Side chains at the interface of a minibinder and a DUF7832 protein

The surface that this binder covered was mostly helical, with loops around its edges. It offered a nonpolar patch of leucine, valine, proline and aromatic side chains, bordered by aspartates, glutamates and an arginine. It belonged to our target, a DUF7832 domain-containing protein from Neisseriaceae, and the sequence used may represent just one domain of that protein.

Target sequence: MYDNIRFHLDEEYPEGLPSENAATHIGMYWIWAAQTGLANPVWQTAPESAEDFANMLKGRTSGRRFLLKHMDGALTPDDFTEQGRQFTSYYYDDEEDGYGAFLEDYVRTLDTPSLGGFYHVPNTPETYKRLKPVFQAAFEQWKNNLESPVGEQP

Starting binder, 68 residues long: RSREGLSAFAQAFQRAYRAHRGRIRSPAKRIRVLQFLYDLRRREAKYTPGEQQALIEEFRRRIAAAMQ

The two are predicted to dock like this:
Amino acid sequence: MYDNIRFHLDEEYPEGLPSENAATHIGMYWIWAAQTGLANPVWQTAPESAEDFANMLKGRTSGRRFLLKHMDGALTPDDFTEQGRQFTSYYYDDEEDGYGAFLEDYVRTLDTPSLGGFYHVPNTPETYKRLKPVFQAAFEQWKNNLESPVGEQP
Amino acid sequence: RSREGLSAFAQAFQRAYRAHRGRIRSPAKRIRVLQFLYDLRRREAKYTPGEQQALIEEFRRRIAAAMQ
Repeated sequence: MYDNIRFHLDEEYPEGLPSENAATHIGMYWIWAAQTGLANPVWQTAPESAEDFANMLKGRTSGRRFLLKHMDGALTPDDFTEQGRQFTSYYYDDEEDGYGAFLEDYVRTLDTPSLGGFYHVPNTPETYKRLKPVFQAAFEQWKNNLESPVGEQP
Repeated sequence: RSREGLSAFAQAFQRAYRAHRGRIRSPAKRIRVLQFLYDLRRREAKYTPGEQQALIEEFRRRIAAAMQ
């Protein structure tokens, strides 16, 4: 399991903040992964989710909304293609020697301390617009590193 | 990494976080440690070298506590 909204809803979660705010970062990654072709095709074909998934891909609804409605607030390996699992394990989750940069990119790009905290990021298309190129750059870099092993720097 | 160079202060915090983040099993605790790091980076110019050293030591204590 890569993440779950429940992991964030501990005793130190900001008082008075809606619980769905604990899933905003998860939803931002999810919609990007889906738009990039990394989501398991089952989400597009299952009758319960297909319309909502298409609407999310078009940007009509948020990744957080889809995550909470259809994914039980969880991001798991089964939610992805094989390539999606490989990149998500590298970028989103830490492997023993991996560079898990997702949280750092999220915090840095949005300057979350200035917003009042990590969970105070607004779940808006404007936030996603700022994050999307960062996630995409990390993905392209990761793909390039797979084709250019250590020591073959141009 | 094609961004502007980080100060020695910022690099020390980032290096400490990266060395230990995989051992902070709670995502919420990892996020709070990371938030502390980036808040300090935002305010770096307000600290003397002595204050910076004290904050590095405080950050190491926060990391250790988060791994419990």

All structures and outcomes here were computed, so every change in binding is a prediction rather than a measurement.

In the starting model, the binder laid its second helix across the nonpolar patch, while its first helix reached the target around Y99 and E104. Each mutant was made from the best design so far and compared with it.

We begin with R30F, which was predicted to leave binding about the same. The binder's R30, in the second helix, had rested against the target's L103. Phenylalanine kept that contact and reached the target's Y99 too, but the binder's R18 and R21 lost salt bridges to the target's E104 and D94, respectively. Gains and losses may have cancelled, and arginine stayed.

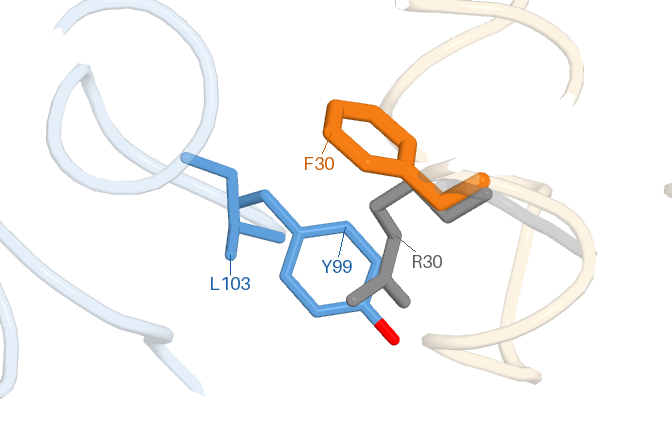
R30F beside the target's Y99 and L103, with the old side chain in gray, the new one in orange and the target's residues in blue. These views use one predicted model apiece and draw its polar contacts as dashes; the discussion ignores those that don't recur across predictions.

The pair L34W+Y38Q was predicted to weaken binding greatly. These positions sat one turn apart on the second helix, where L34 had touched the target's L103, E104 and V107, and Y38 had lain against its V107 and R108. The mutant could not be placed reliably on the target, so there were no new contacts to examine. Enlarging one side chain while removing its neighbor's ring may have spoiled the fit, and neither edit was kept.

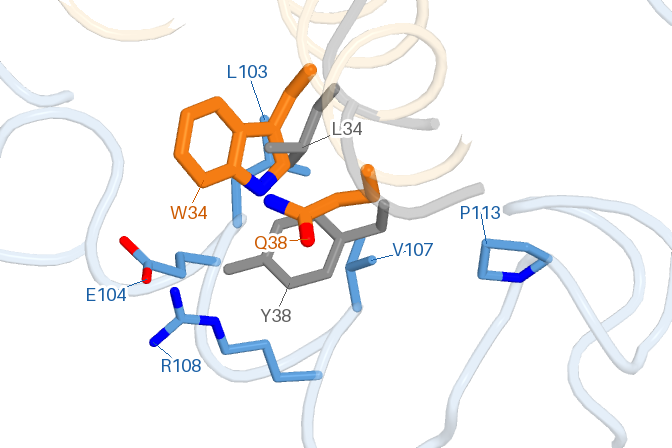
L34W+Y38Q with the target's L103, E104, V107, R108 and P113.

With L34Q, predicted binding weakened. Glutamine still met the target's L103 and E104, but it lost leucine's contact with V107. New salt bridges elsewhere did not rescue the design. A likely reading is that a polar amide, which gives up favorable contacts with water when buried, suited this nonpolar spot less well than leucine did.

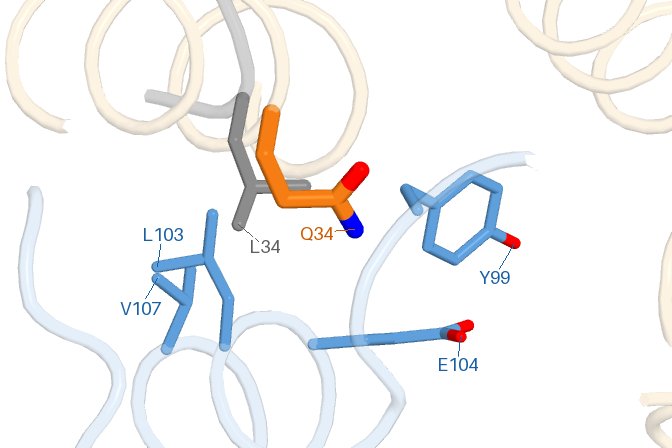
L34Q with the target's Y99, L103, E104 and V107.

Next came P27Y+Y38M, predicted to weaken binding severely. The binder's P27, near the start of the second helix, had touched the target's F7, while Y38 had covered the target's V107 and R108. No trustworthy bound arrangement emerged for the mutant. Extra bulk at 27 or the missing ring at 38 could have been responsible, and the pair was dropped.

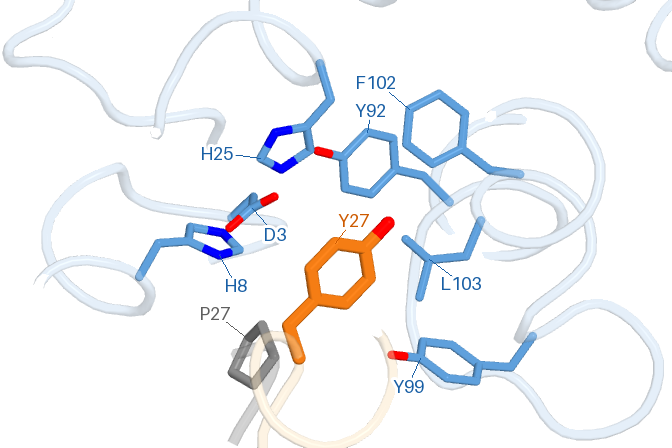
P27Y among target residues including H8, H25, Y92, Y99 and L103.

L34W on its own was predicted to weaken binding. Tryptophan retained leucine's partners on the target, L103, E104 and V107, and added Y99. Around it, though, contacts shifted, and the binder's R30 came away from the target's L103. The large ring may have displaced its neighbors, so touching more of the target did not mean fitting it better. Leucine stayed. The setback was smaller than with L34W+Y38Q, which suggested that Y38Q had done additional harm in that pair.

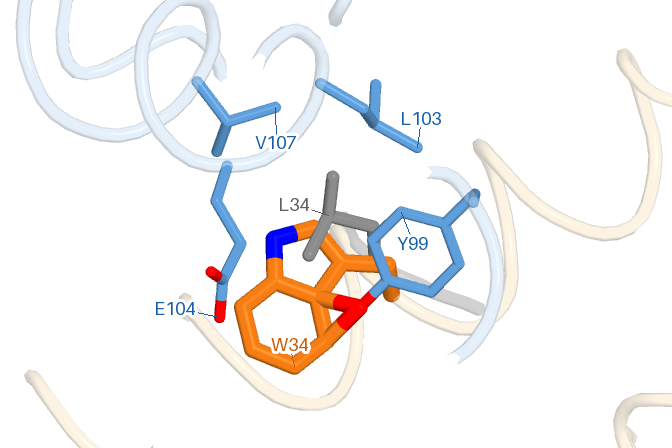
L34W with the target's Y99, L103, E104 and V107.

Over in the first helix, R18D was predicted to strengthen binding. Arginine had leaned on the target's Y99, hydrogen-bonded to it and formed a salt bridge with E104. Aspartate gave all that up and put a negative charge near E104, which would ordinarily be unfavorable. Meanwhile, the binder's Y38 settled against that same glutamate and gained a hydrogen bond to it. Perhaps removing arginine freed E104 for the tyrosine, but aspartate's own contacts did not explain the gain. This mutant became the best design so far.

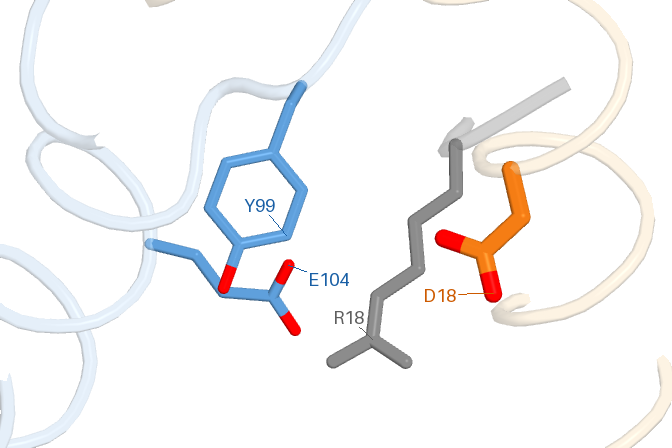
R18D with the target's Y99 and E104.

On that background, R21S+Y38K weakened predicted binding by a wide margin. The binder's R21, in the first helix, had been touching the target's Y99, and Y38 had spanned the target's E104, V107 and R108. The mutant's placement was too uncertain to interpret. Lysine would lack tyrosine's flat ring and bring positive charge toward R108, although shortening residue 21 may also have mattered. Both edits were discarded.

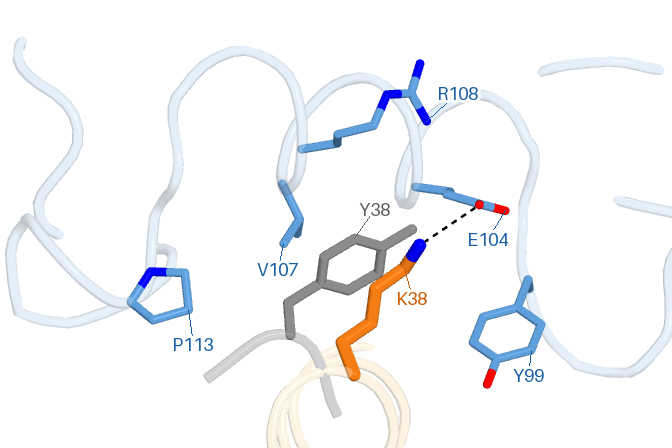
Y38K with the target's Y99, E104, V107, R108 and P113.

For Q35D, the prediction was stronger binding. In the middle of the second helix, glutamine had hydrogen-bonded to the target's T112 and touched T112, P113, G117 and F118. Aspartate kept the hydrogen bond, stayed against G117 and F118, and added a hydrogen bond to the F118 backbone. A short carboxylate may have been well placed to accept bonds from both a hydroxyl and a backbone amide. Glutamine had reached that backbone in some earlier mutants without an overall gain, so geometry or charge probably counted too. Q35D was carried forward with R18D.

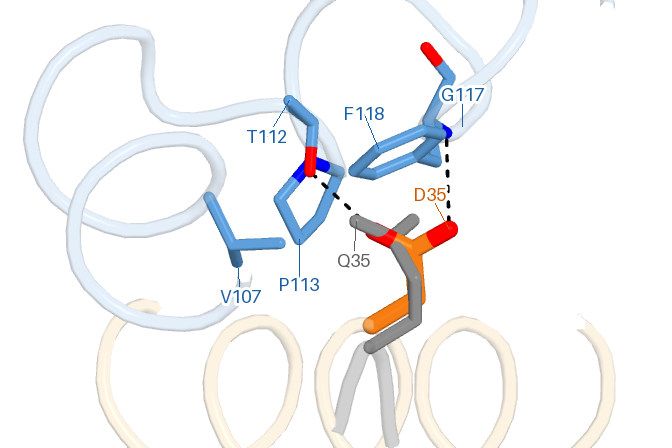
Q35D with the target's V107, T112, P113, G117 and F118.

R30L made no clear difference to predicted binding. Like phenylalanine before it, leucine preserved the contact with the target's L103 and added Y99, which the binder's P27 now touched as well. This position seemed to tolerate quite different side chains without rewarding extra nonpolar contact, and the edit was not retained.

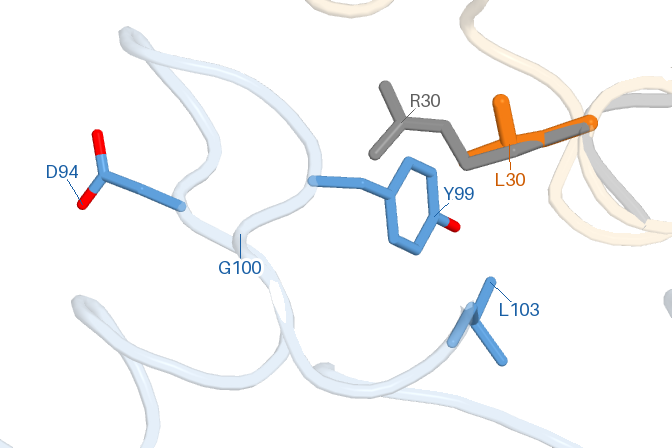
R30L with the target's D94, Y99, G100 and L103.

Back at position 18, D18L was predicted to weaken binding sharply. Leucine removed the apparent repulsion from the target's E104 but found no lasting partner, and the binder's P27 lost touch with the target's H8. Simply being rid of arginine therefore could not account for the success of R18D. Aspartate may have helped arrange the binder's own nearby arginines, though the interface contacts left the question open. D18 remained.

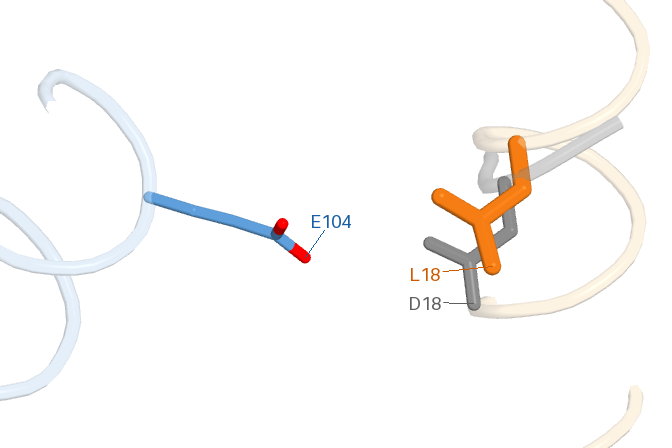
D18L with the target's E104.

Combining edits in both helices, Q14R+D35E was predicted to weaken binding greatly. At binder position 14, a hydrogen bond to the target's E104 became a salt bridge. At 35, glutamate kept the hydrogen bonds to the target's T112 and F118 backbone and also touched V107. Yet the binder's I31 lost the target's Y119, and its R42 lost the target's S114. The longer acid may have nudged the second helix out of place, but its effect could not be separated from that of Q14R, and neither was adopted.

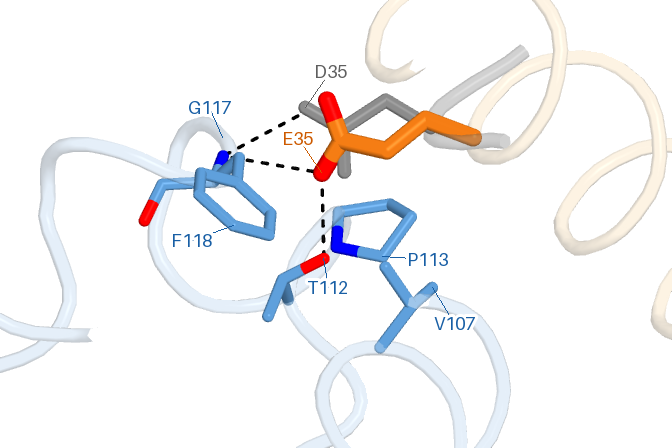
D35E with the target's V107, T112, P113, G117 and F118.

Predicted binding held steady with D39N. Farther along the second helix, aspartate and asparagine both rested on the target's P113. They are similar in size and shape, so the negative charge appeared dispensable here. The best design so far kept its aspartate.

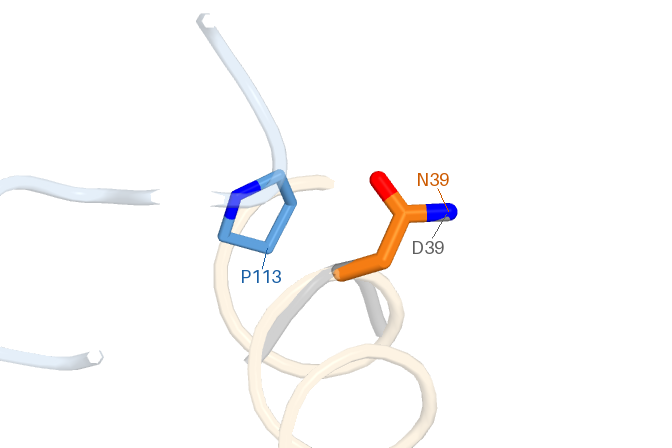
D39N with the target's P113.

I31L was predicted to weaken binding. From the second helix, isoleucine had nestled against the target's L103, F118 and Y119. Leucine held on to L103 and F118 but exchanged Y119 for H25, and the binder's P27 shifted from the target's H8 to D3. These isomers differ in where they branch, so the nonpolar cluster apparently selected for shape as well as hydrophobicity. Isoleucine was retained.

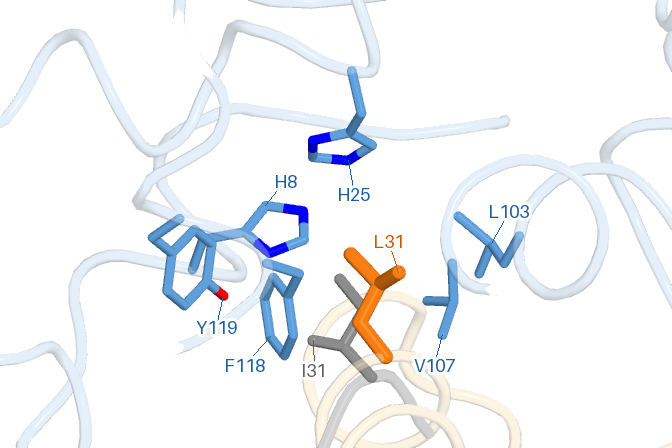
I31L with the target's H8, H25, L103, V107, F118 and Y119.

Reversing a charge with D39K weakened binding in the prediction. Lysine still touched the target's P113, and the only contact lost was between the binder's P27 and the target's H8, which explained little. Since neutral asparagine had been tolerated, the trouble may have been lysine's length or its positive charge, one turn from the binder's own R42 and R43. The edit was set aside.

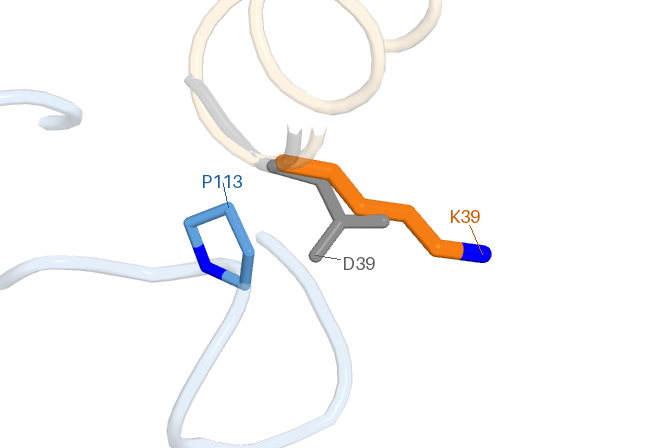
D39K with the target's P113.

R3Y+R43N was predicted to strengthen binding. Neither position, 3 in the binder's opening loop or 43 in its second helix, held a consistent contact with the target just before or after the edits. The neighboring R42 did gain close contact with the target's D111. Removing two positive charges may have eased repulsion within this arginine-rich binder, but neither edit could be credited alone. Both were carried forward.

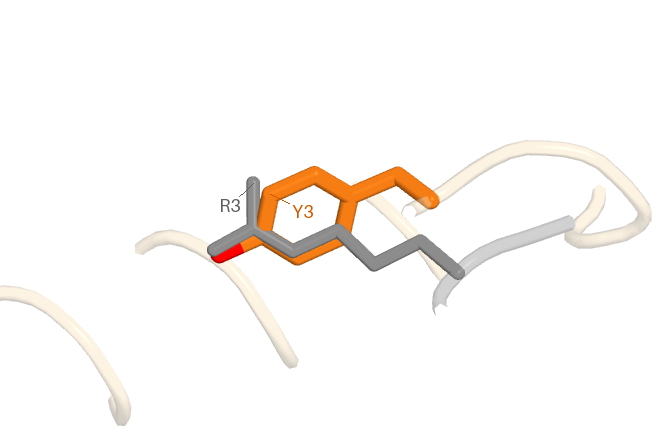
R3Y, with no target residue near enough to be drawn.

A large predicted weakening of binding followed D35S. Serine only grazed the target's P113 and F118, and aspartate's hydrogen bonds to T112 and the F118 backbone were gone. The binder's Y38 also lost its hydrogen bond to the target's E104. Serine was probably too short to bridge the groups that aspartate had joined, so being small and polar was not enough. D35 stayed.

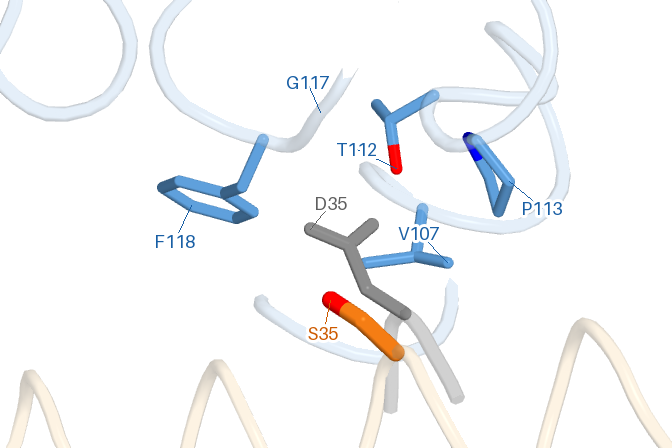
D35S with the target's V107, T112, P113, G117 and F118.

In the third helix, F59H left predicted binding essentially unchanged. Neither phenylalanine nor histidine engaged the target in any sustained way, consistent with a position outside the interface. The edit was not taken up.

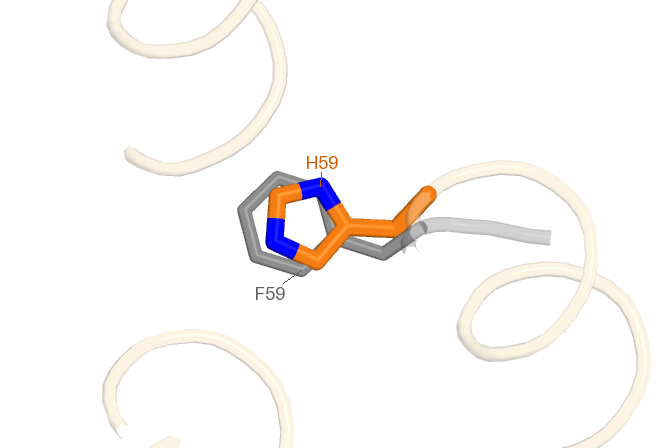
F59H, with no target residue close enough to show.

F13L, in the first helix, was predicted to strengthen binding. Neither side chain made a stable contact with the target, so the interface offered no explanation. The smaller leucine may have improved how the binder's helices fitted together, though that is only an inference. The edit was kept.

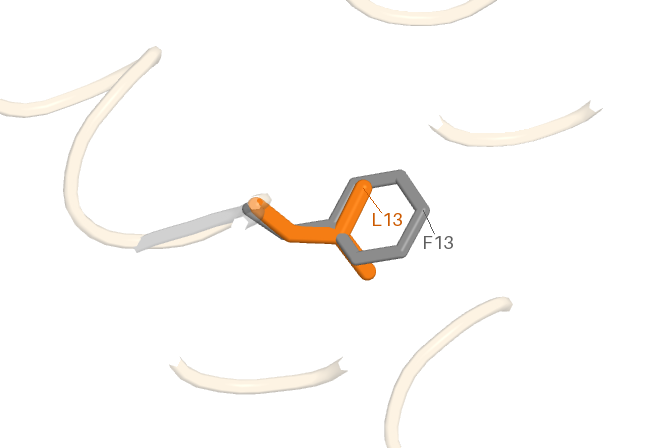
F13L, with no target residue within drawing range.

That made the overall best design R3Y+F13L+R18D+Q35D+R43N. It was predicted to bind far more strongly than the starting design, and its interface was modelled with confidence.

Final binder sequence: RSYEGLSAFAQALQRAYDAHRGRIRSPAKRIRVLDFLYDLRRNEAKYTPGEQQALIEEFRRRIAAAMQ

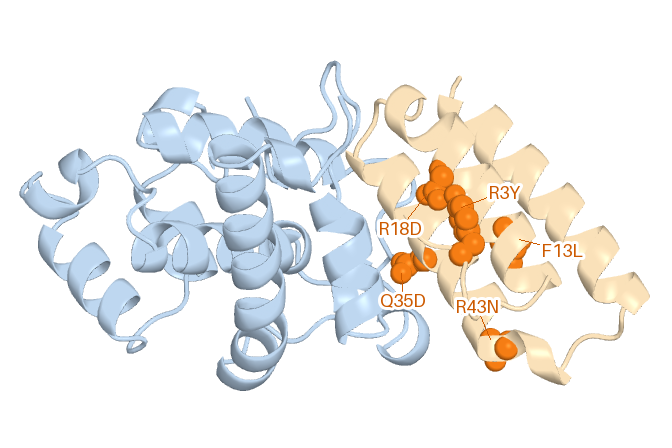
The whole final complex, with the target in pale blue, the binder in pale orange and the side chains that differ from the start as orange spheres.

So what did this target want from a binder? The predictions favored a helix with closely fitted side chains along the nonpolar patch: isoleucine at 31 against the target's L103, F118 and Y119, and leucine at 34 against its L103, E104 and V107. Beside them, they favored aspartate at 35, hydrogen-bonded to the target's T112 and F118 backbone. Tyrosine at 38 lay across the target's V107, R108 and P113 and bonded to E104. Every mutant that replaced it fared much worse, although each carried a second edit.

Around that core, the binder's P27 touched the target's F7 and H8, while its R32 paired with the target's D10 and E12 and its R42 with D111, though none of these was tested alone. The predictions also favored aspartate at 18, leucine at 13 and the pair R3Y+R43N, for reasons that direct contacts did not reveal. Position 30 accepted arginine, phenylalanine or leucine, and position 39 accepted aspartate or asparagine. The choices to avoid, by these predictions, were leucine at 18 or 31, glutamine or tryptophan at 34, serine at 35, lysine at 39 and the combination Q14R+D35E.